# Side-chain chemistry at the surface of a Rhizobium ArsR-type domain

A surface that mixes hydrocarbon with charge poses a double problem: a binder must cover the apolar groups without stranding their charged neighbours away from water. The HTH arsR-type domain-containing protein from Rhizobium presents such a surface, approached here by a 94-residue minibinder. Binding was never measured, and every structure and outcome below is a computational prediction.

Target sequence: MIDNRNTARQSALLTAICNESRLKILSVLLDDEVTAGNLATVVGLSQSATSQRLAKVRHLKLVTVRREAQTLWYSTDNIAVIKILTLLEELGREGVCCR

Starting binder sequence: SPGFPPPKTPKQIRERIAEIIQIIKLLIQVHKNYIKEEADLKKEQAALKKAGAGAGALKKIKDEIEETKTDIKNSAKYIEAFKKYKAKLKARLQ

Predicted complex (target, then binder):
């Protein structure tokens, strides 16, 4: 209740991670700056499905977009993304989440 | 595997439990939001079909509905997983 920005950020992260493809997108973007086209290849989805996932992640304000000429480059450096990904891994190690 | 280490001390365990309680509260709201989103998308789909929308628009709304169905399932799964993890952590405080 005291810091609504922190609550909103946590809610955005929890919204994003409920889909494995959006989770994969966030994981890839932590390591590299990637175009939407290359991202589709890495996550194994059609261009339209990838755009749909990416649009939601972008709407949640979990990614950064950099324009270089006519190309859009996507990335994320959000420490909260790293923390939530690690916590999900911890759930798996504890045997409380289906593989 | 770098990142968030598992809690070991009683203080760390209590802090993790507090975080998990907040995560569960937010996930319950996220789950409710996805249920409403699915209902809204199904209404939009029906409207598009009545309007004679093209194959592209119908595929897009169908894909959005399927994405939302997955979100509903996984949010519920995460709620239960975090509840179980909280119980395990509480047991360690003995």

The binder's first helix lies along target Q10, L14 and T15. Its second runs from Q52, R53 and R22, past C18, to L87, L88, L91 and the acidic E90 and E94. Each variant is built on, and compared with, the working design, the strongest predicted binder up to that point. Changes always refer to binder residues.

## The surface around target L14 and C18

For G3V with D71L, the likeliest reading is no real difference in predicted affinity. In the binder's N-terminal loop, valine reaches target I82, whereas glycine only grazed T86. On the second helix, leucine gives up the aspartate's salt bridge to target R22 and lies against T15 and C18. New apolar contact may offset the lost charge pair, and the starting sequence remains the working design.

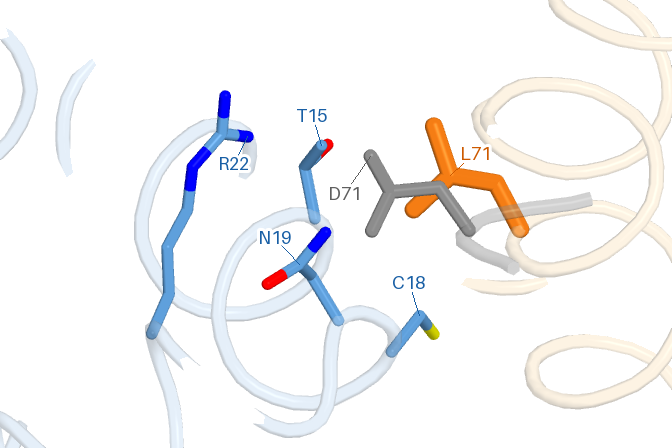
D71L beside target T15, C18, N19 and R22, with the old side chain gray, the new one orange and target residues blue. Only one of the repeated predictions is pictured each time, with dashes for its possible hydrogen bonds; the text goes by what most predictions agree on, which may be fewer bonds.

The verdict on Y34F, T70D and K77D together is improved predicted binding. Phenylalanine keeps the first helix against target T15 and C18 but lacks the tyrosine's hydrogen bonds to R22 and the T15 backbone. On the second helix, position 70 still only skims target C18 and N19, and position 77 makes no lasting contact. These contacts do not explain the gain. All three changes enter the working design.

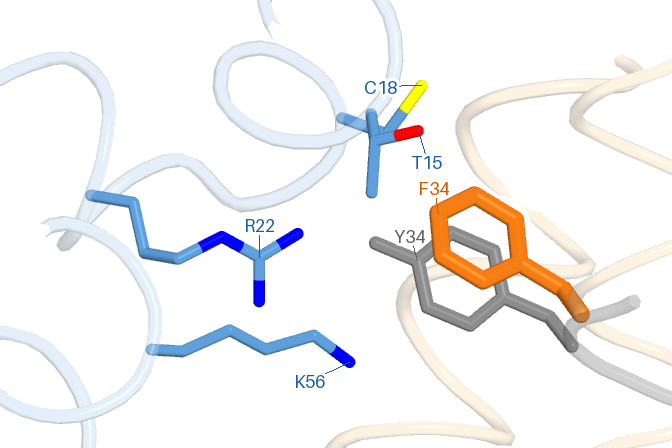
Y34F with target T15, C18, R22 and K56.

Combining L26Y, S75L and K88L yields a binder predicted to be far looser than the working design. Tyrosine retains the first helix's contacts with target Q10 and L14, and L75 settles against C18, which serine hardly reached. Replacing binder K88, however, removes a salt bridge and a backbone hydrogen bond to target E94, while the bridge from binder E37 to target K56 also disappears. Lost polar anchoring is a plausible cause, though no change is isolated, and none is kept.

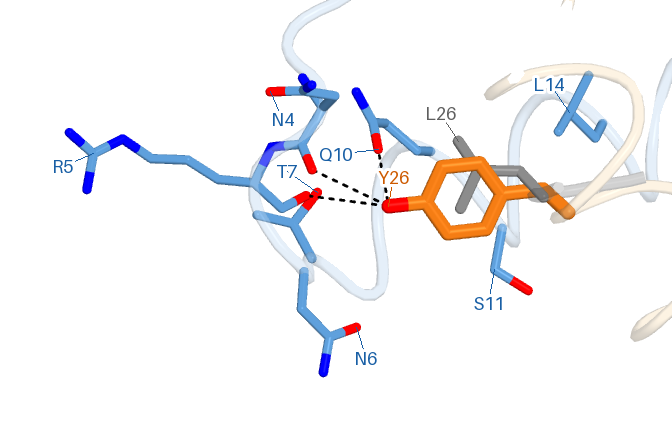
L26Y near target T7, Q10, S11 and L14.

## The basic patch and its margins

With D71G and N74H, affinity is probably indistinguishable from that predicted for the working design. Glycine forfeits the salt bridge to target R22. Histidine, a turn further along the second helix, still touches target C18 but loses the asparagine's hydrogen bond to its backbone. Neither polar link appears essential, and the working design stands.

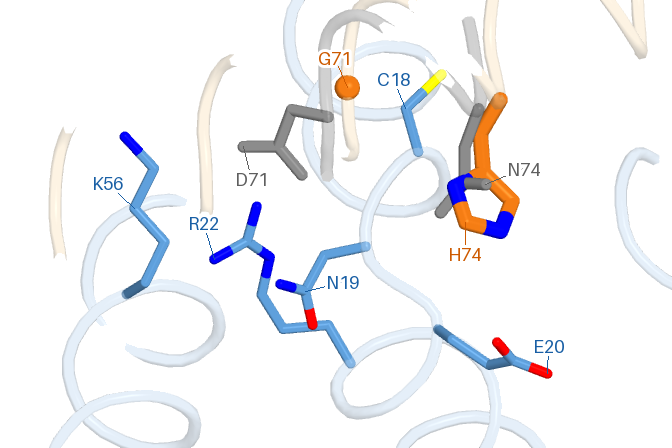
N74H and D71G with target C18, N19, E20, R22 and K56.

Once P7A and E67L are introduced, the modelled interaction persists essentially unaltered. The loop proline had only brushed target E90. More surprisingly, leucine on the second helix sacrifices salt bridges to target R22 and R53 and a hydrogen bond to Q52. It rests against Q52 and R53 instead, whose methylene groups may offer compensating apolar contact. Neither change is adopted.

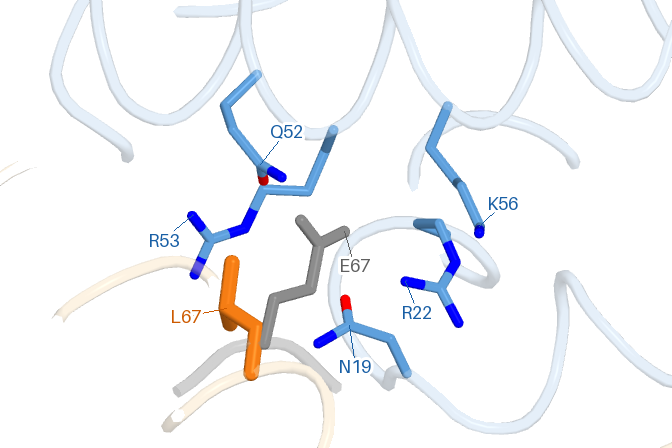
E67L among target N19, R22, Q52, R53 and K56.

D71S with K84R probably makes no real difference to computed affinity. Serine is too short and uncharged to preserve the bridge to target R22, again suggesting that this pairing is dispensable. Further along the second helix, arginine lies against target V96 as lysine did, both having long aliphatic stems. The working design is unchanged.

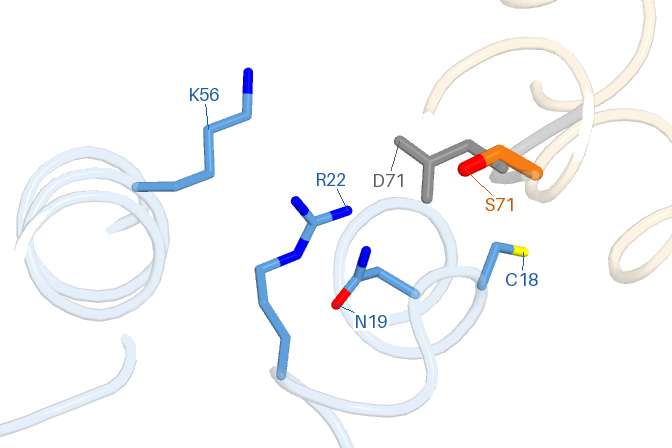
D71S near target C18, N19, R22 and K56.

## The first helix

For F34Y, K50A and D70G, the predicted verdict is unchanged binding. The restored hydroxyl regains its hydrogen bonds to target R22 and the T15 backbone. Position 50 stays clear of the target, and G70 only grazes C18. Either ring thus seems acceptable at 34, which cautions against crediting the earlier gain to phenylalanine. The working design retains F34, K50 and D70.

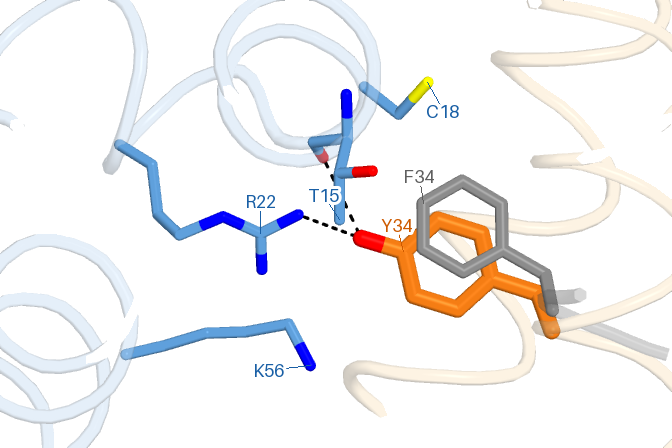
F34Y with target T15, C18, R22 and K56.

The variant carrying P7E, R16K and L26Y is predicted to bind about as tightly as the working design. Loop residue E7 makes no persistent contact, and lysine preserves the arginine's salt bridge to target E90. Tyrosine adds target T7 to the Q10 and L14 contacts of leucine. Its tolerance here shifts suspicion for the earlier large loss towards S75L or K88L. Nothing is carried forward.

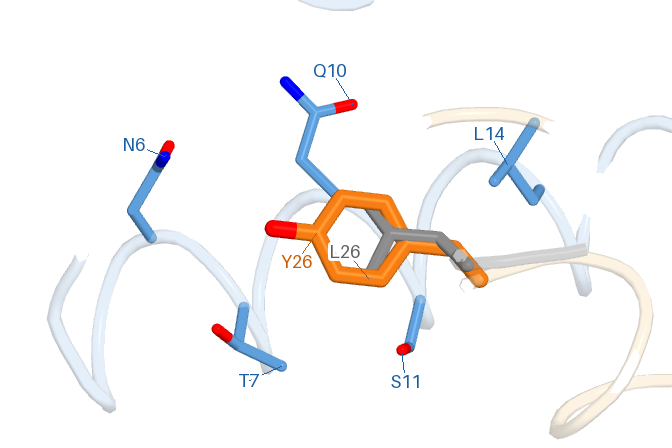
L26Y alongside target N6, T7, Q10, S11 and L14.

## The target's C-terminal region and the interface rim

With D71N and A81Y, predicted binding is probably level with the working design. Asparagine touches target C18 in place of the bridge to R22. On the second helix, tyrosine keeps the alanine's contacts with target V96 and C97 and extends to L91. There seems to be room for a ring here, but the pair brings no net benefit and is set aside.

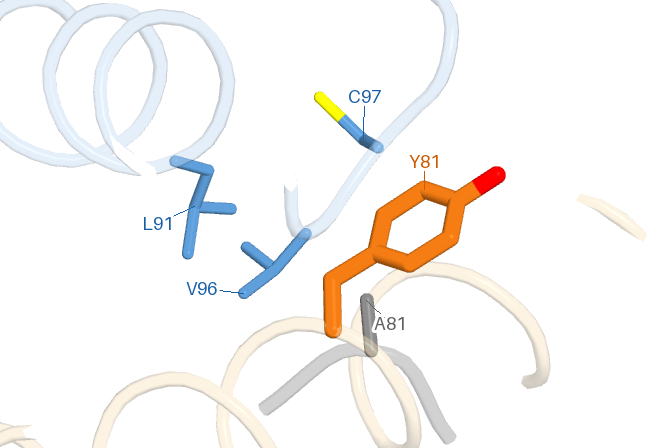
A81Y against target L91, V96 and C97.

After F82W and Y85R are introduced on the second helix, the predicted interaction holds steady. Tryptophan covers target L87 and L91 as phenylalanine did, and also reaches E90. Arginine trades the tyrosine's L91 contact and E90 hydrogen bond for salt bridges to target E90 and E94, but approaches the positive R93. Attraction and repulsion may roughly cancel, and the working design stays.

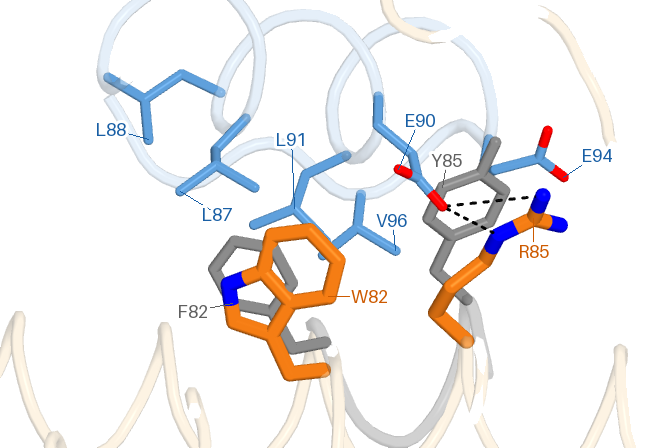
Y85R and F82W with target L87, L88, E90, L91, E94 and V96.

P2D with E64Q reads as no real change in predicted affinity. The loop proline's glancing contact with target E89 vanishes, while position 64 on the second helix only skims Q52, whether acid or amide. Both positions appear peripheral, and neither change is retained.

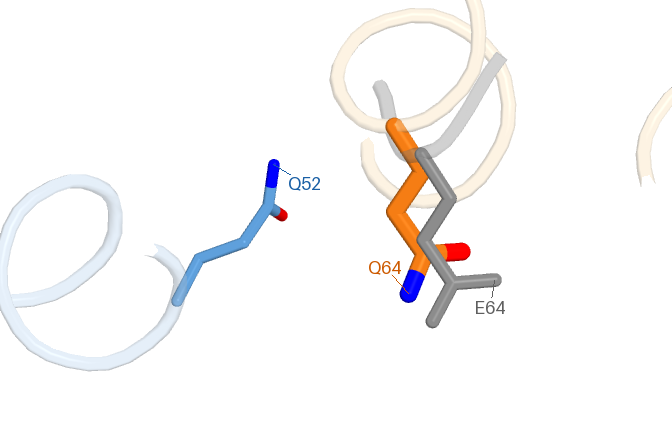
E64Q near target Q52.

## Position 67 and the apolar contacts

The verdict on E67Q with Y78W is reduced predicted binding. Glutamine still touches target R53 but loses the salt bridges to R22 and R53 and the hydrogen bond to Q52. Tryptophan, on the second helix, keeps target C18, L88 and C97 while exchanging I17 for L91. Since leucine was tolerated at 67, a poorer fit of the larger ring is a reasonable but unproven explanation. The variant is discarded.

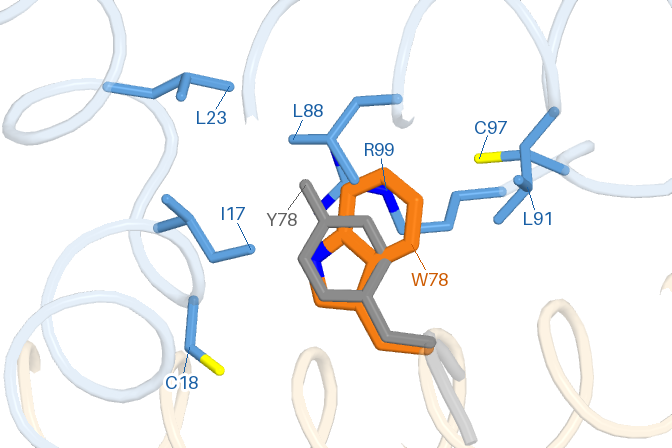
Y78W among target I17, C18, L23, L88, L91 and C97.

L27H together with E67R gives a binder expected to be much looser than the working design. Arginine replaces the glutamate's salt bridges with a positive charge close to target R53. Histidine puts a polar ring against target L14, and binder L26 loses its contact with that leucine. Charge repulsion and poorer apolar burial could each contribute, and both changes are dropped.

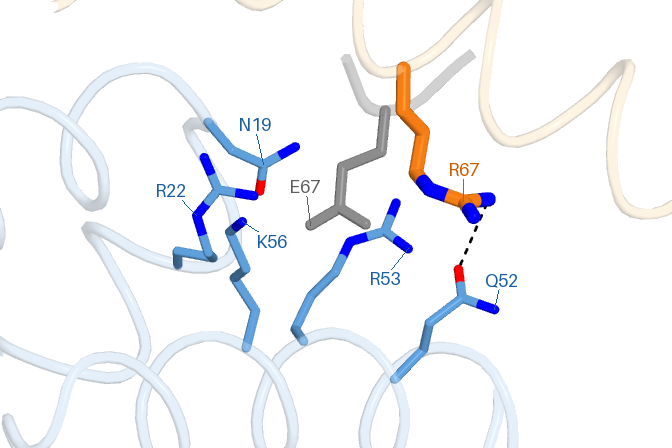
E67R facing target N19, R22, Q52, R53 and K56.

With E19W and D70F, modelled affinity is probably no different from the working design's. Tryptophan on the first helix reaches target K83 and L87, where glutamate had no stable partner, while F70 scarcely meets C18. Added contact evidently need not improve the prediction, and the working design is kept.

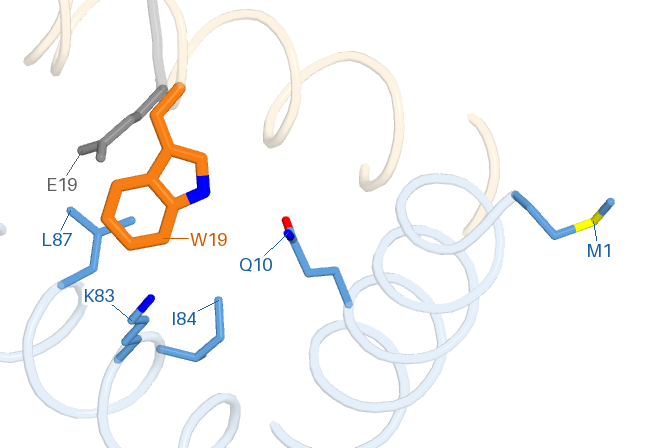
E19W near target Q10, K83, I84 and L87.

## The neighbourhood of target Q52

Once D63E, D70F and F82N are introduced along the second helix, the predicted interaction weakens. Glutamate loses the backbone hydrogen bond between position 63 and target Q52, and F70 again stays marginal. Asparagine keeps target L91 but loses L87. A small amide suits these leucines poorly, and tryptophan was tolerated here, so F82N is a likely contributor, though D63E cannot be excluded. The variant is not adopted.

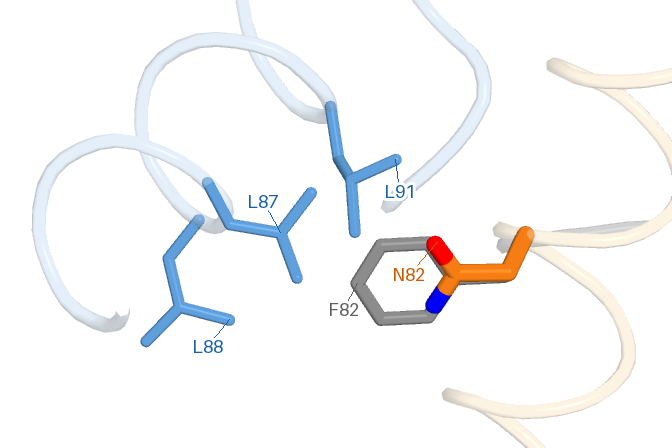
F82N beside target L87, L88 and L91.

V30S, E37S and D63Y together probably lower the computed affinity. On the first helix, S30 gains a hydrogen bond to target T15 but leaves L14, and S37 loses the salt bridge to K56. Tyrosine trades the backbone hydrogen bond with target Q52 for contact with Q52 and R53 and a hydrogen bond to the latter. Because the K56 bridge also vanishes in neutral variants, uncovering L14 or altering position 63 seems the likelier cost. The working design stands.

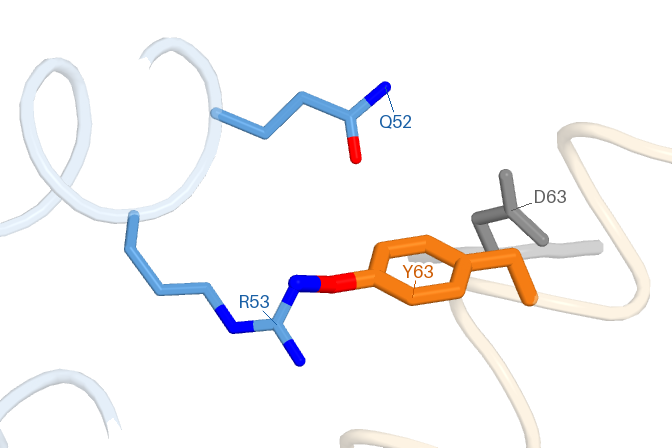
D63Y with target Q52 and R53.

For K60F with N74L, the verdict is improved predicted binding. On the second helix, lysine had no consistent partner, whereas F60 lies against target Q52 and forms a backbone hydrogen bond with it. Leucine surrenders the hydrogen bond to the target C18 backbone but covers both C18 and N19, and binder D71 gains a hydrogen bond to N19. Closer packing at both sites may be responsible, although their shares cannot be separated. Both changes join the working design.

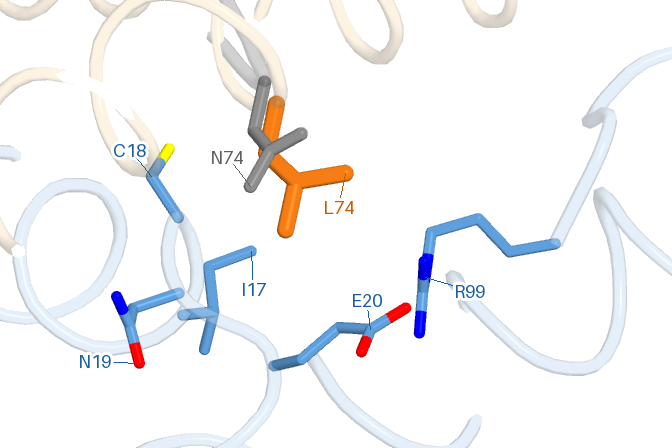
N74L with target I17, C18, N19, E20 and R99.

## The complete interface

The best design overall carries Y34F, K60F, T70D, N74L and K77D. It is predicted to bind far better than the starting sequence, and its interface is modelled with confidence.

Final binder sequence: SPGFPPPKTPKQIRERIAEIIQIIKLLIQVHKNFIKEEADLKKEQAALKKAGAGAGALKFIKDEIEETKDDIKLSADYIEAFKKYKAKLKARLQ

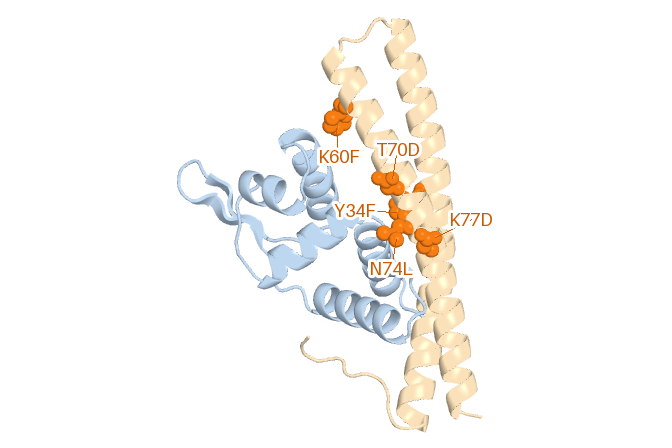
The whole final complex, with the target pale blue, the binder pale orange and side chains that differ from the start as orange spheres.

The predictions favor an apolar centre with polar anchors at its edge. Binder I23, L26, L27 and V30 cover target L14, with tyrosine acceptable at 26, and either phenylalanine or tyrosine at 34 meets T15 and C18. Binder Y78 spans target I17, C18, L88 and C97, while an aromatic residue at 82 covers L87 and L91. Hydrophobic side chains at 60 and 74 are favored as a pair, as is the combination of F34, D70 and D77.

Around this centre, binder R16, K88 and R92 supply positive charge to target E90 and E94, and Y85 hydrogen-bonds to E90. Acidic residues at 37, 67 and 71 complement the target's basic patch, although their salt bridges appear individually expendable.

The predictions argue against polar residues at 27, 30 or 82, positive charge at 67, tryptophan at 78, replacement of D63, and the pairing of leucines at 75 and 88. Each of these cautions is an inference from variants that carry several changes at once.